The target is bacterial 2-amino-4-hydroxy-6-hydroxymethyldihydropteridine pyrophosphokinase.

Target sequence: MATVFLGLGTNLGDRAANLRTALTALSDLARIDAVSAIYETAPLYVLDQPAFLNMAVRVTTPLSPRDLLIELKALENELGRVASVRYGPRLIDLDILLYDGVVMDDSDLTIPHPRLHERRFALVPLADIAADHAHPVLGRNVADLLAALPSTDDVLPSAVTLD

Starting minibinder sequence: MKLTEKERQTILIGFRKARRKGYSEEKAIYALALALEQYKEKGIGDTFYSAFLPILANGIPYIPVKPEYLDVVEELIKEELRR

Folding the sequences together gives this model.
């Protein structure tokens, strides 16, 4: 069994419903052990994009990294895209942030997520549930990675709940 | 035969996926048992799950499966459904 940290993000449609549906579907693939708070992430460079909701989850799964990626991609496709937009943006993004202490870099799967250490919108929710978890490449924990980034107001707690 | 906890949980994930695709309980058990035999005895797939997914996607073939694989998968599914 593996401990996996997933990032969830959505900025289109009914954002809260997208997160609820994703969590329900994830329970078919894994035991959900912890969920972070939900955060609003402001777009920094595009004025007309809606804000993201971001969260992180810790799960326990028997699936290999590759098998888990396949199922997460299937779930993204099943949840769909903005209506009437072929090849348009997905309603939900699901990312593998960390998979136990695994380090891998295949052509379409990199673990830890290659941009995790650069992204406040991933690290802030991840720190709710994994502050002390070591990054197996960088040798620092999640809390330290977050502290190393510039302090900004781009990731704020959301009033959205999933009850 | 005996299944590890990892094998048990992977089979349960596969069962839920087969049921969501509309397969009957009996056909889902058959597909899982076939994949388990192919994986353990013929070396098909990098993992049990990678052996299972093509069977589900391409249609479940009508080829014999050894009773021991059917029995262990059926027992697991019946145990799970009682919870």
């Amino acid at each position: 069994m593996a401990t996996v940290f997933l990032g969830l993000g959505t900025n289109l449609g009914d954002r809260a419903a997208n997160l609820r549906t994703a969590l329900t579907a994830l329970s078919d693939l894994a035991r959900i052990d912890a969920v972070s708070a939900i955060y609003e992430t402001a777009p920094l460079y595009v004025l007309d994009q809606p804000a993201f909701l971001n969260m992180a989850v810790r799960v326990t799964t028997p699936l290999s990294p590759r098998d888990l990626l396949i199922e997460l991609k299937a779930l993204e496709n099943e949840l769909g895209r903005v209506a009437s937009v072929r090849y348009g943006p997905r309603l939900i993004d699901l990312d593998i942030l960390l998979y136990d202490g695994v380090v891998m870099d295949d052509s379409d799967l990199t673990i830890p997520h290659p941009r995790l250490h650069e992204r406040r919108f991933a690290l802030v929710p991840l720190a709710d549930i994994a502050a002390d978890h070591a990054h197996p490449v960088l040798g620092r924990n999640v809390a330290d990675l977050l502290a190393a980034l510039p302090s900004t107001d781009d990731v704020l707690p959301s009033a959205v709940t999933l009850d | 035969m005996k299944l590890t906890e990892k094998e048990r949980q992977t089979i349960l994930i596969g069962f839920r996926k087969a049921r969501r695709k509309g397969y009957s309980e009996e056909k889902a058990i058959y597909a899982l048992a076939l994949a388990l035999e192919q994986y353990k005895e013929k070396g098909i797939g990098d993992t049990f799950y990678s052996a299972f997914l093509p069977i589900l996607a391409n249609g479940i073939p009508y080829i014999p499966v050894k009773p021991e694989y059917l029995d262990v998968v059926e027992e697991l599914i019946k145990e799970e459904l009682r919870r």

All structures and effects on binding described here are computed estimates, and none has been tested by experiment.

Problem: The starting design is the first baseline. What does Y49→K, in the binder's third helix, do to predicted affinity?

Solution: Y49→K is expected to reduce affinity, so Y49 stays. The change trades a broad aromatic ring for a flexible, positively charged chain, which may remove a useful packing surface. Neither design can be placed reliably on the target, however, so no particular contact explains the loss.

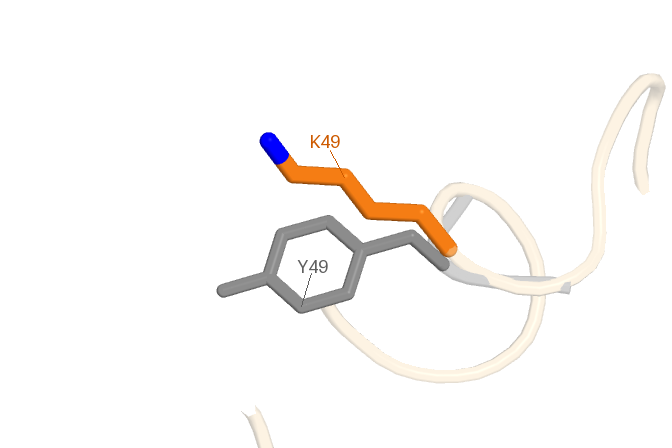
Y49→K, with the old binder laid onto the new pose and no target residue near enough to draw; close-ups show the old side chain in gray, the new one in orange and target residues in blue. Throughout, dashed lines are the polar contacts of just the one model drawn; the text counts only contacts that most of the models share.

Problem: How does R20→H, in the binder's first helix, compare with the baseline?

Solution: Lower affinity is expected with R20→H, and it is set aside. Histidine is shorter than arginine and mostly uncharged at neutral pH, so reach or positive charge may matter here. That inference rests on chemistry alone, since the binding geometry is uncertain with either residue.

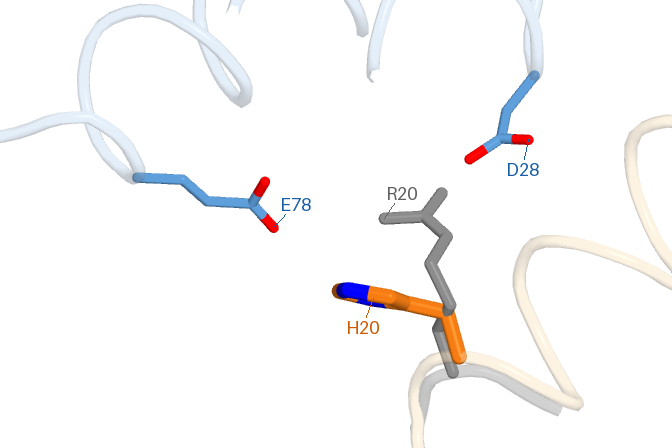
The binder's R20→H change, shown with target D28 and E78.

Problem: What follows from L53→Y in the binder's third helix?

Solution: L53→Y is expected to reduce affinity, and the baseline keeps its leucine. Tyrosine is bulkier and ends in a polar hydroxyl, either of which could be a poor fit. With no dependable model of either complex, the cause remains open.

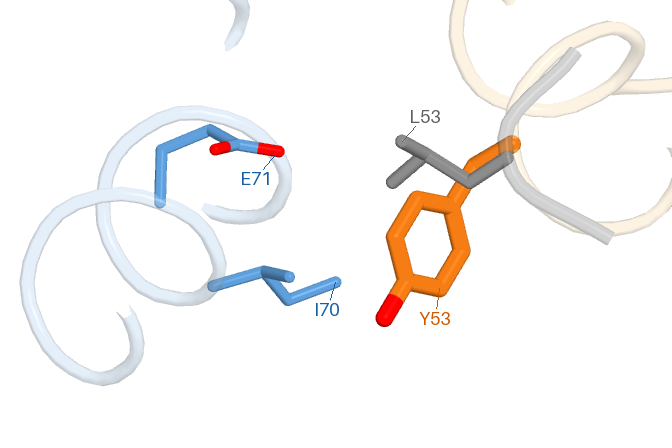
The binder's L53→Y change, shown with target I70 and E71.

Problem: K6→R exchanges one basic residue for another in the binder's first helix. How does this variant fare?

Solution: Predicted affinity stays about the same with K6→R, so the starting design remains the baseline. Arginine spreads its charge over a wider group but is still positive, and the binder has no well-defined position on the target before or after.

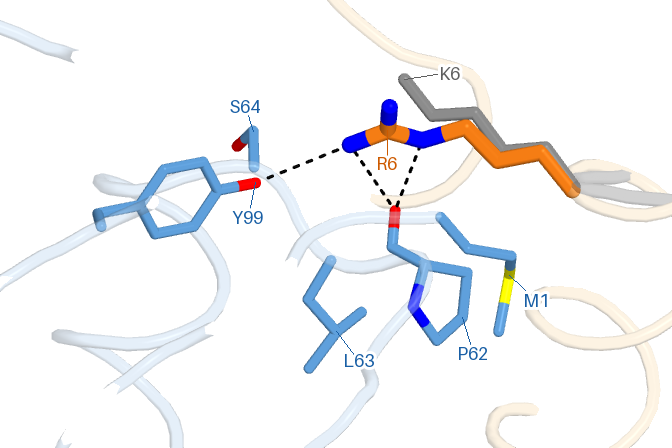
The binder's K6→R change, shown with target M1, P62, L63, S64 and Y99.

Problem: What is the effect of K6→E/R16→K, both in the binder's first helix?

Solution: K6→E/R16→K is expected to enhance affinity and becomes the baseline. Where the placement was uncertain, there is now a defined interface. Binder E6 rests against M1 and P62, both in target loops, while binder K16 lies against D28 in a target helix and forms a salt bridge with it.

The carbon chain of glutamate can suit the nonpolar methionine and proline, and lysine complements the acidic aspartate. Reversing the charge at position 6 is the larger chemical step, but neither change is tested alone, so the credit belongs to the pair.

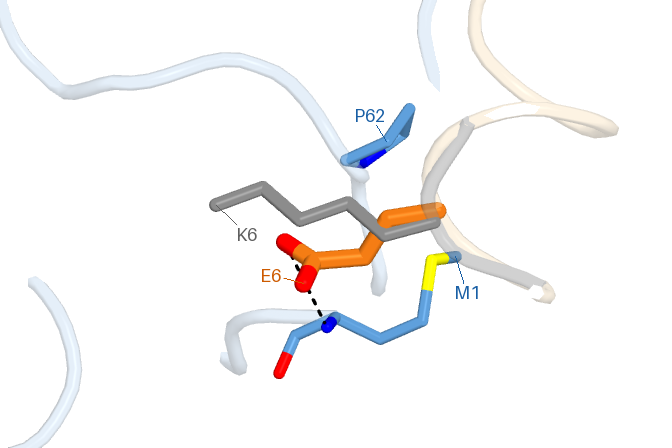
The binder's K6→E change, shown with target M1 and P62.

Problem: On this baseline, what happens when Y49→H puts a different aromatic ring in the binder's third helix?

Solution: Y49→H is expected to reduce affinity sharply and is dropped. In the baseline, Y49 nestles against target L63, D67 and E71 and makes a hydrogen bond to E71. With H49, the model no longer settles on a reliable binding arrangement.

Histidine is probably too small to cover the same surface while reaching the glutamate. Lysine also fares worse here, which suggests that the site favors tyrosine's combination of a large ring and a hydroxyl, even over a positive charge beside these acidic residues.

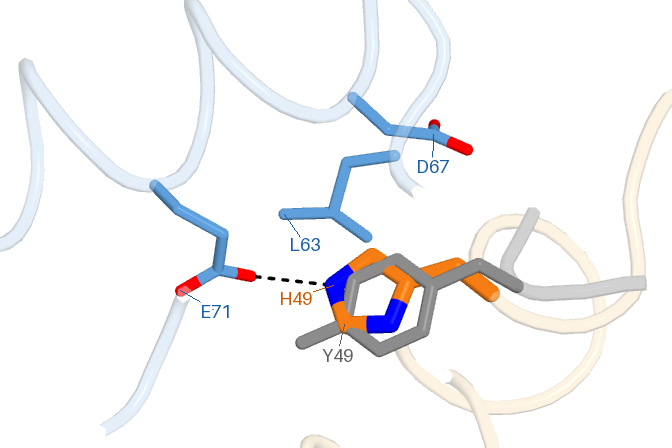
The binder's Y49→H change, shown with target L63, D67 and E71.

Problem: How does T10→I, in the binder's first helix, affect the prediction?

Solution: An increase in affinity is expected from T10→I, which joins the baseline. Threonine only grazes target P62, whereas isoleucine sits firmly against it. Both side chains branch near the backbone, but isoleucine is larger and wholly nonpolar, plausibly a better match for the proline ring. The variant comes out ahead even though binder I13 loses its contact with target L63 in this model.

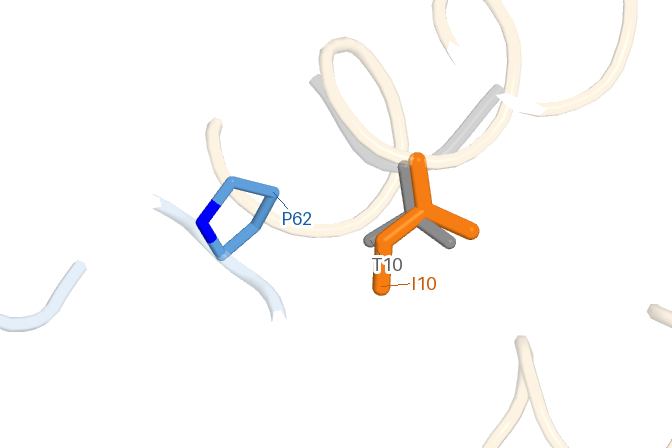
The binder's T10→I change, shown with target P62.

Problem: What does P54→I/N58→A, in the binder's third helix, do?

Solution: Together, P54→I/N58→A is expected to enhance affinity, and both changes are carried forward. Neither position makes lasting contact with the target before or after, but nearby binder L53 now meets target I70, pairing two nonpolar side chains.

The benefit may therefore be indirect. Proline interrupts helical hydrogen bonding, and alanine favors a helix more than asparagine does, so a more regular helix could present L53 better. The contributions of the two changes cannot be separated.

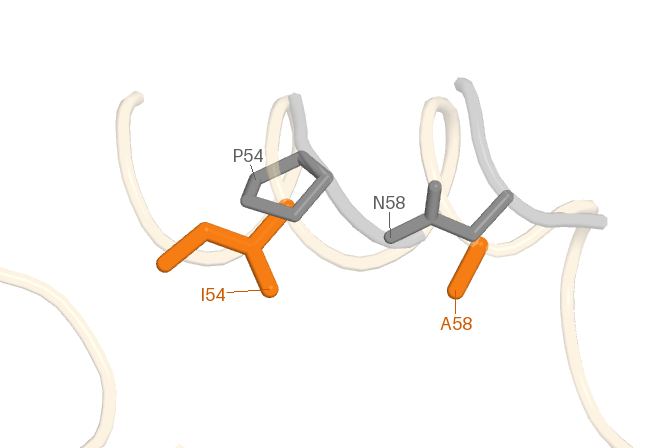
The binder's P54→I/N58→A changes, with no target residue close enough to draw.

Problem: Position 67 lies in the binder's fourth helix. What is the outcome of P67→K?

Solution: P67→K is expected to enhance affinity, making this variant the baseline. Neither proline nor lysine engages the target consistently, so contacts do not explain the gain. An effect on the binder's own backbone or overall charge is possible.

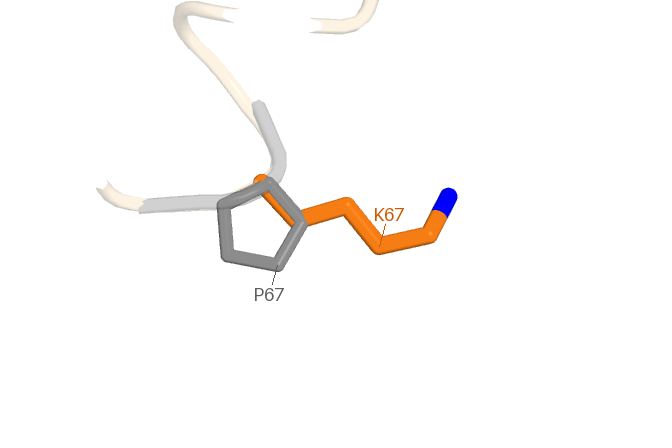
The binder's P67→K change, with no target residue close enough to draw.

Problem: K40→L/G43→I puts nonpolar side chains in the binder's second helix and the loop after it. How does it compare?

Solution: K40→L/G43→I is expected to leave affinity essentially unchanged and is not adopted. Both positions lack a persistent partner on the target in either design. Added hydrophobic surface generally helps when it is buried against something, and these side chains appear to find nothing on the target to cover.

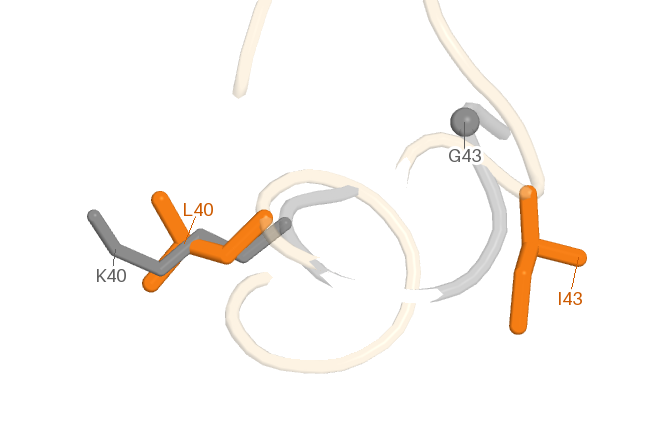
The binder's K40→L/G43→I changes, with no target residue near enough to show.

Problem: What about K40→L/Y62→E, which combines the same helix change with an acidic residue in a binder loop?

Solution: No appreciable shift in affinity is predicted for K40→L/Y62→E, and the baseline stands. Old and new residues alike make no regular contact with the target. Both positions seem tolerant of these changes, although a paired variant could hide opposing effects.

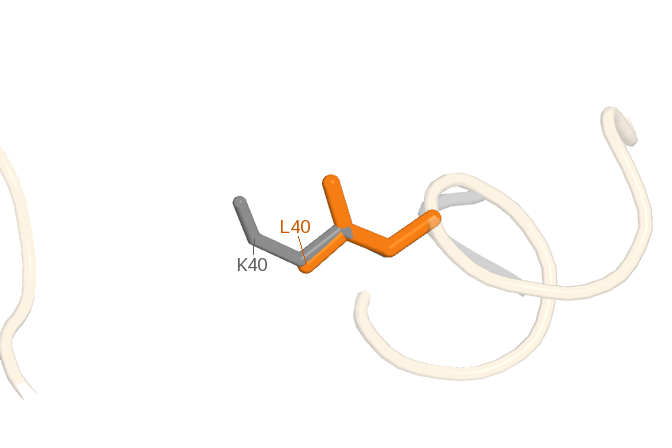
The binder's K40→L change, with no target residue near enough to show.

Problem: I54→L/K67→P places leucine in the binder's third helix and returns proline to the fourth. What results?

Solution: I54→L/K67→P is expected to reduce affinity, so I54 and K67 remain. Neither position holds a contact with the target in either design, leaving no direct explanation. The loss agrees with the earlier gain from P67→K alone, but leucine at position 54 may also play a part.

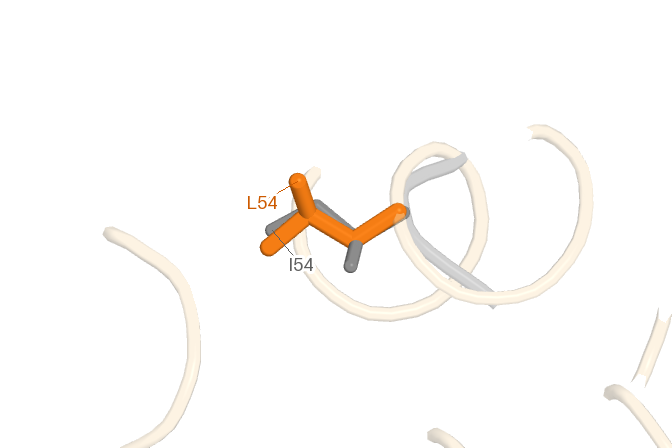
The binder's I54→L change, with no target residue close enough to draw.

Problem: How does the binder respond to Q9→N/T47→R, in its first helix and the loop before its third?

Solution: A large reduction in affinity is expected from Q9→N/T47→R, and neither change is kept. In the baseline, Q9 lies across target M1 and P62, and T47 forms a hydrogen bond with target D67. The variant cannot be positioned on the target with any certainty.

Asparagine shortens the side chain at position 9 while keeping a polar amide. Arginine could in principle pair with D67, but it may be too long for the space threonine occupies. Either change, or both, could be responsible.

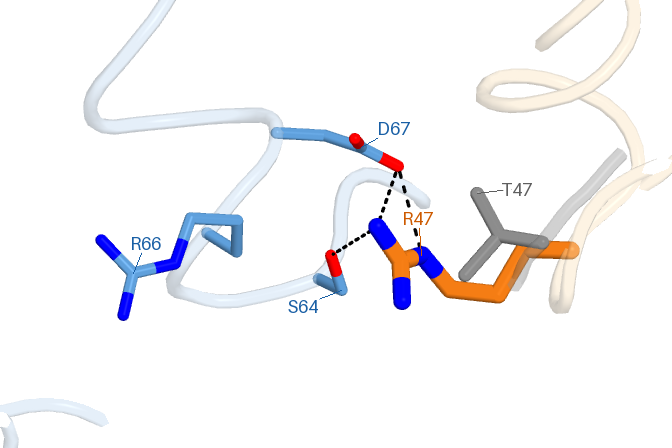
The binder's T47→R change, shown with target S64, R66 and D67.

Problem: What is predicted for S50→Y in the binder's third helix?

Solution: With S50→Y, affinity is expected to hold roughly level, and the baseline retains serine. S50 only brushes target D67, while Y50 leans against target I70. The new packing may add little, or may be offset by the cost of accommodating a large ring. An extra modeled contact does not necessarily improve a design.

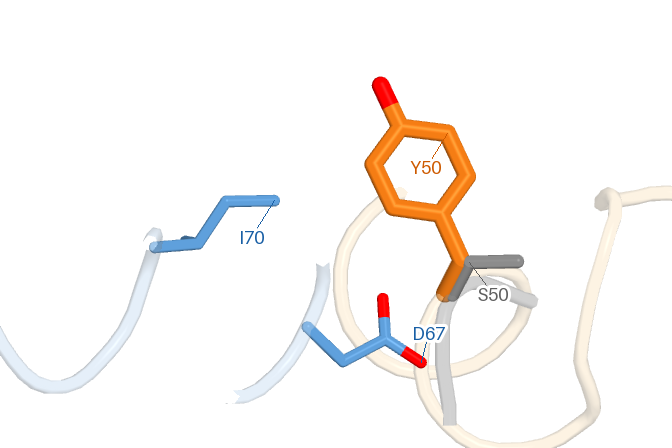
The binder's S50→Y change, shown with target D67 and I70.

Problem: How does Q9→V, in the binder's first helix, fare?

Solution: Q9→V is expected to make little difference to affinity, so Q9 stays. Valine touches target M1 and P62 just as glutamine does, which suggests that this position supplies packing and does not need an amide.

Shortening alone is thus an unlikely explanation for the Q9→N/T47→R result. Suspicion shifts toward the arginine, although polar asparagine might fit poorly where nonpolar valine is accepted.

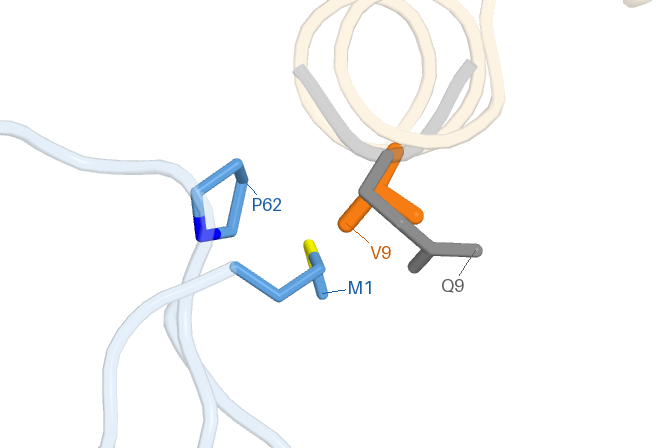
The binder's Q9→V change, shown with target M1 and P62.

Problem: What does I60→G, in the loop after the binder's third helix, do to the prediction?

Solution: I60→G is expected to reduce affinity greatly and is rejected. Neither residue has a sustained contact with the target, so the interface does not account for the drop. Glycine removes a hydrophobic side chain and frees the backbone, which may loosen the fold that supports the binding helices.

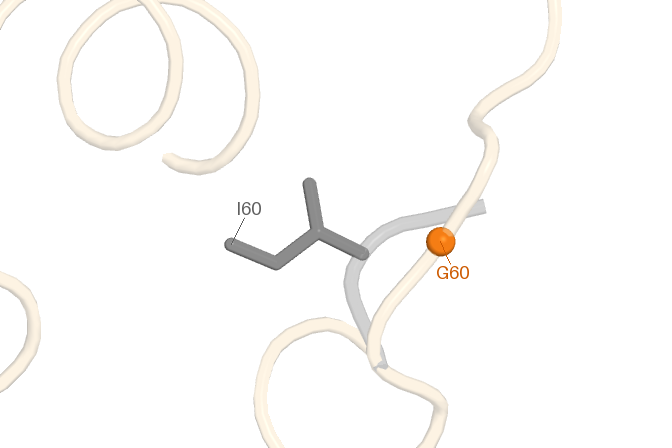
The binder's I60→G change, with no target residue close enough to draw.

The best design overall carries K6→E/T10→I/R16→K/P54→I/N58→A/P67→K. Its predicted affinity is far better than that of the starting design, and its interface is modeled with confidence.

Final sequence: MKLTEEERQIILIGFKKARRKGYSEEKAIYALALALEQYKEKGIGDTFYSAFLIILAAGIPYIPVKKEYLDVVEELIKEELRR

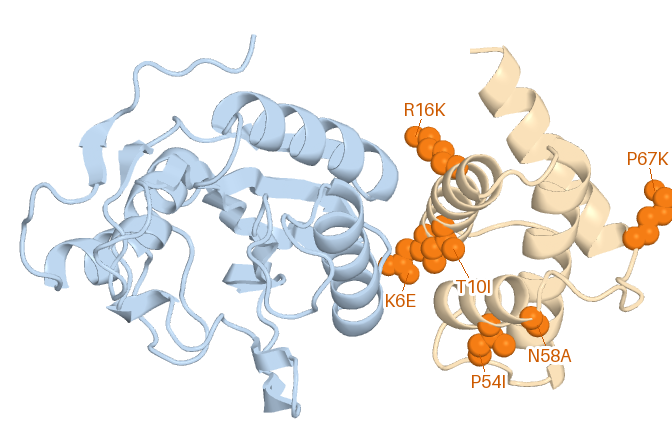
The whole final complex, with the target in pale blue, the binder in pale orange and the side chains that differ from the start as orange spheres.

For this target, the predictions favor a binder that covers a nonpolar patch and complements the acidic residues around it. On the binder's first helix, E6 touches target M1 and hydrogen bonds to its backbone, Q9 spans target M1 and P62, and I10 rests on target P62. Binder I13 meets target L29 and P62 and, in the final model, L63 again. Isoleucine is preferred over threonine at position 10, while position 9 accepts glutamine or valine. Farther along, positive side chains form salt bridges, binder K16 and R20 with target D28 and binder K17 with target E71. E6 and K16 are supported only as a pair, and the roles of I13 and K17 rest on modeled contacts alone.

Against the target helix bearing D67, I70 and E71, the predictions favor tyrosine at binder position 49, where it both packs and hydrogen bonds to target E71, and leucine at 53, against target I70. The small polar T47 of the binder adds a hydrogen bond to target D67. Outside the interface, they favor binder I54 with A58, along with I60 and K67.

The changes to avoid in the binder, according to these models, are histidine or lysine at 49, histidine at 20, tyrosine at 53, glycine at 60, proline at 67, and asparagine at 9 combined with arginine at 47. A larger ring at 50, or nonpolar side chains at 40 and 43, brings no expected benefit.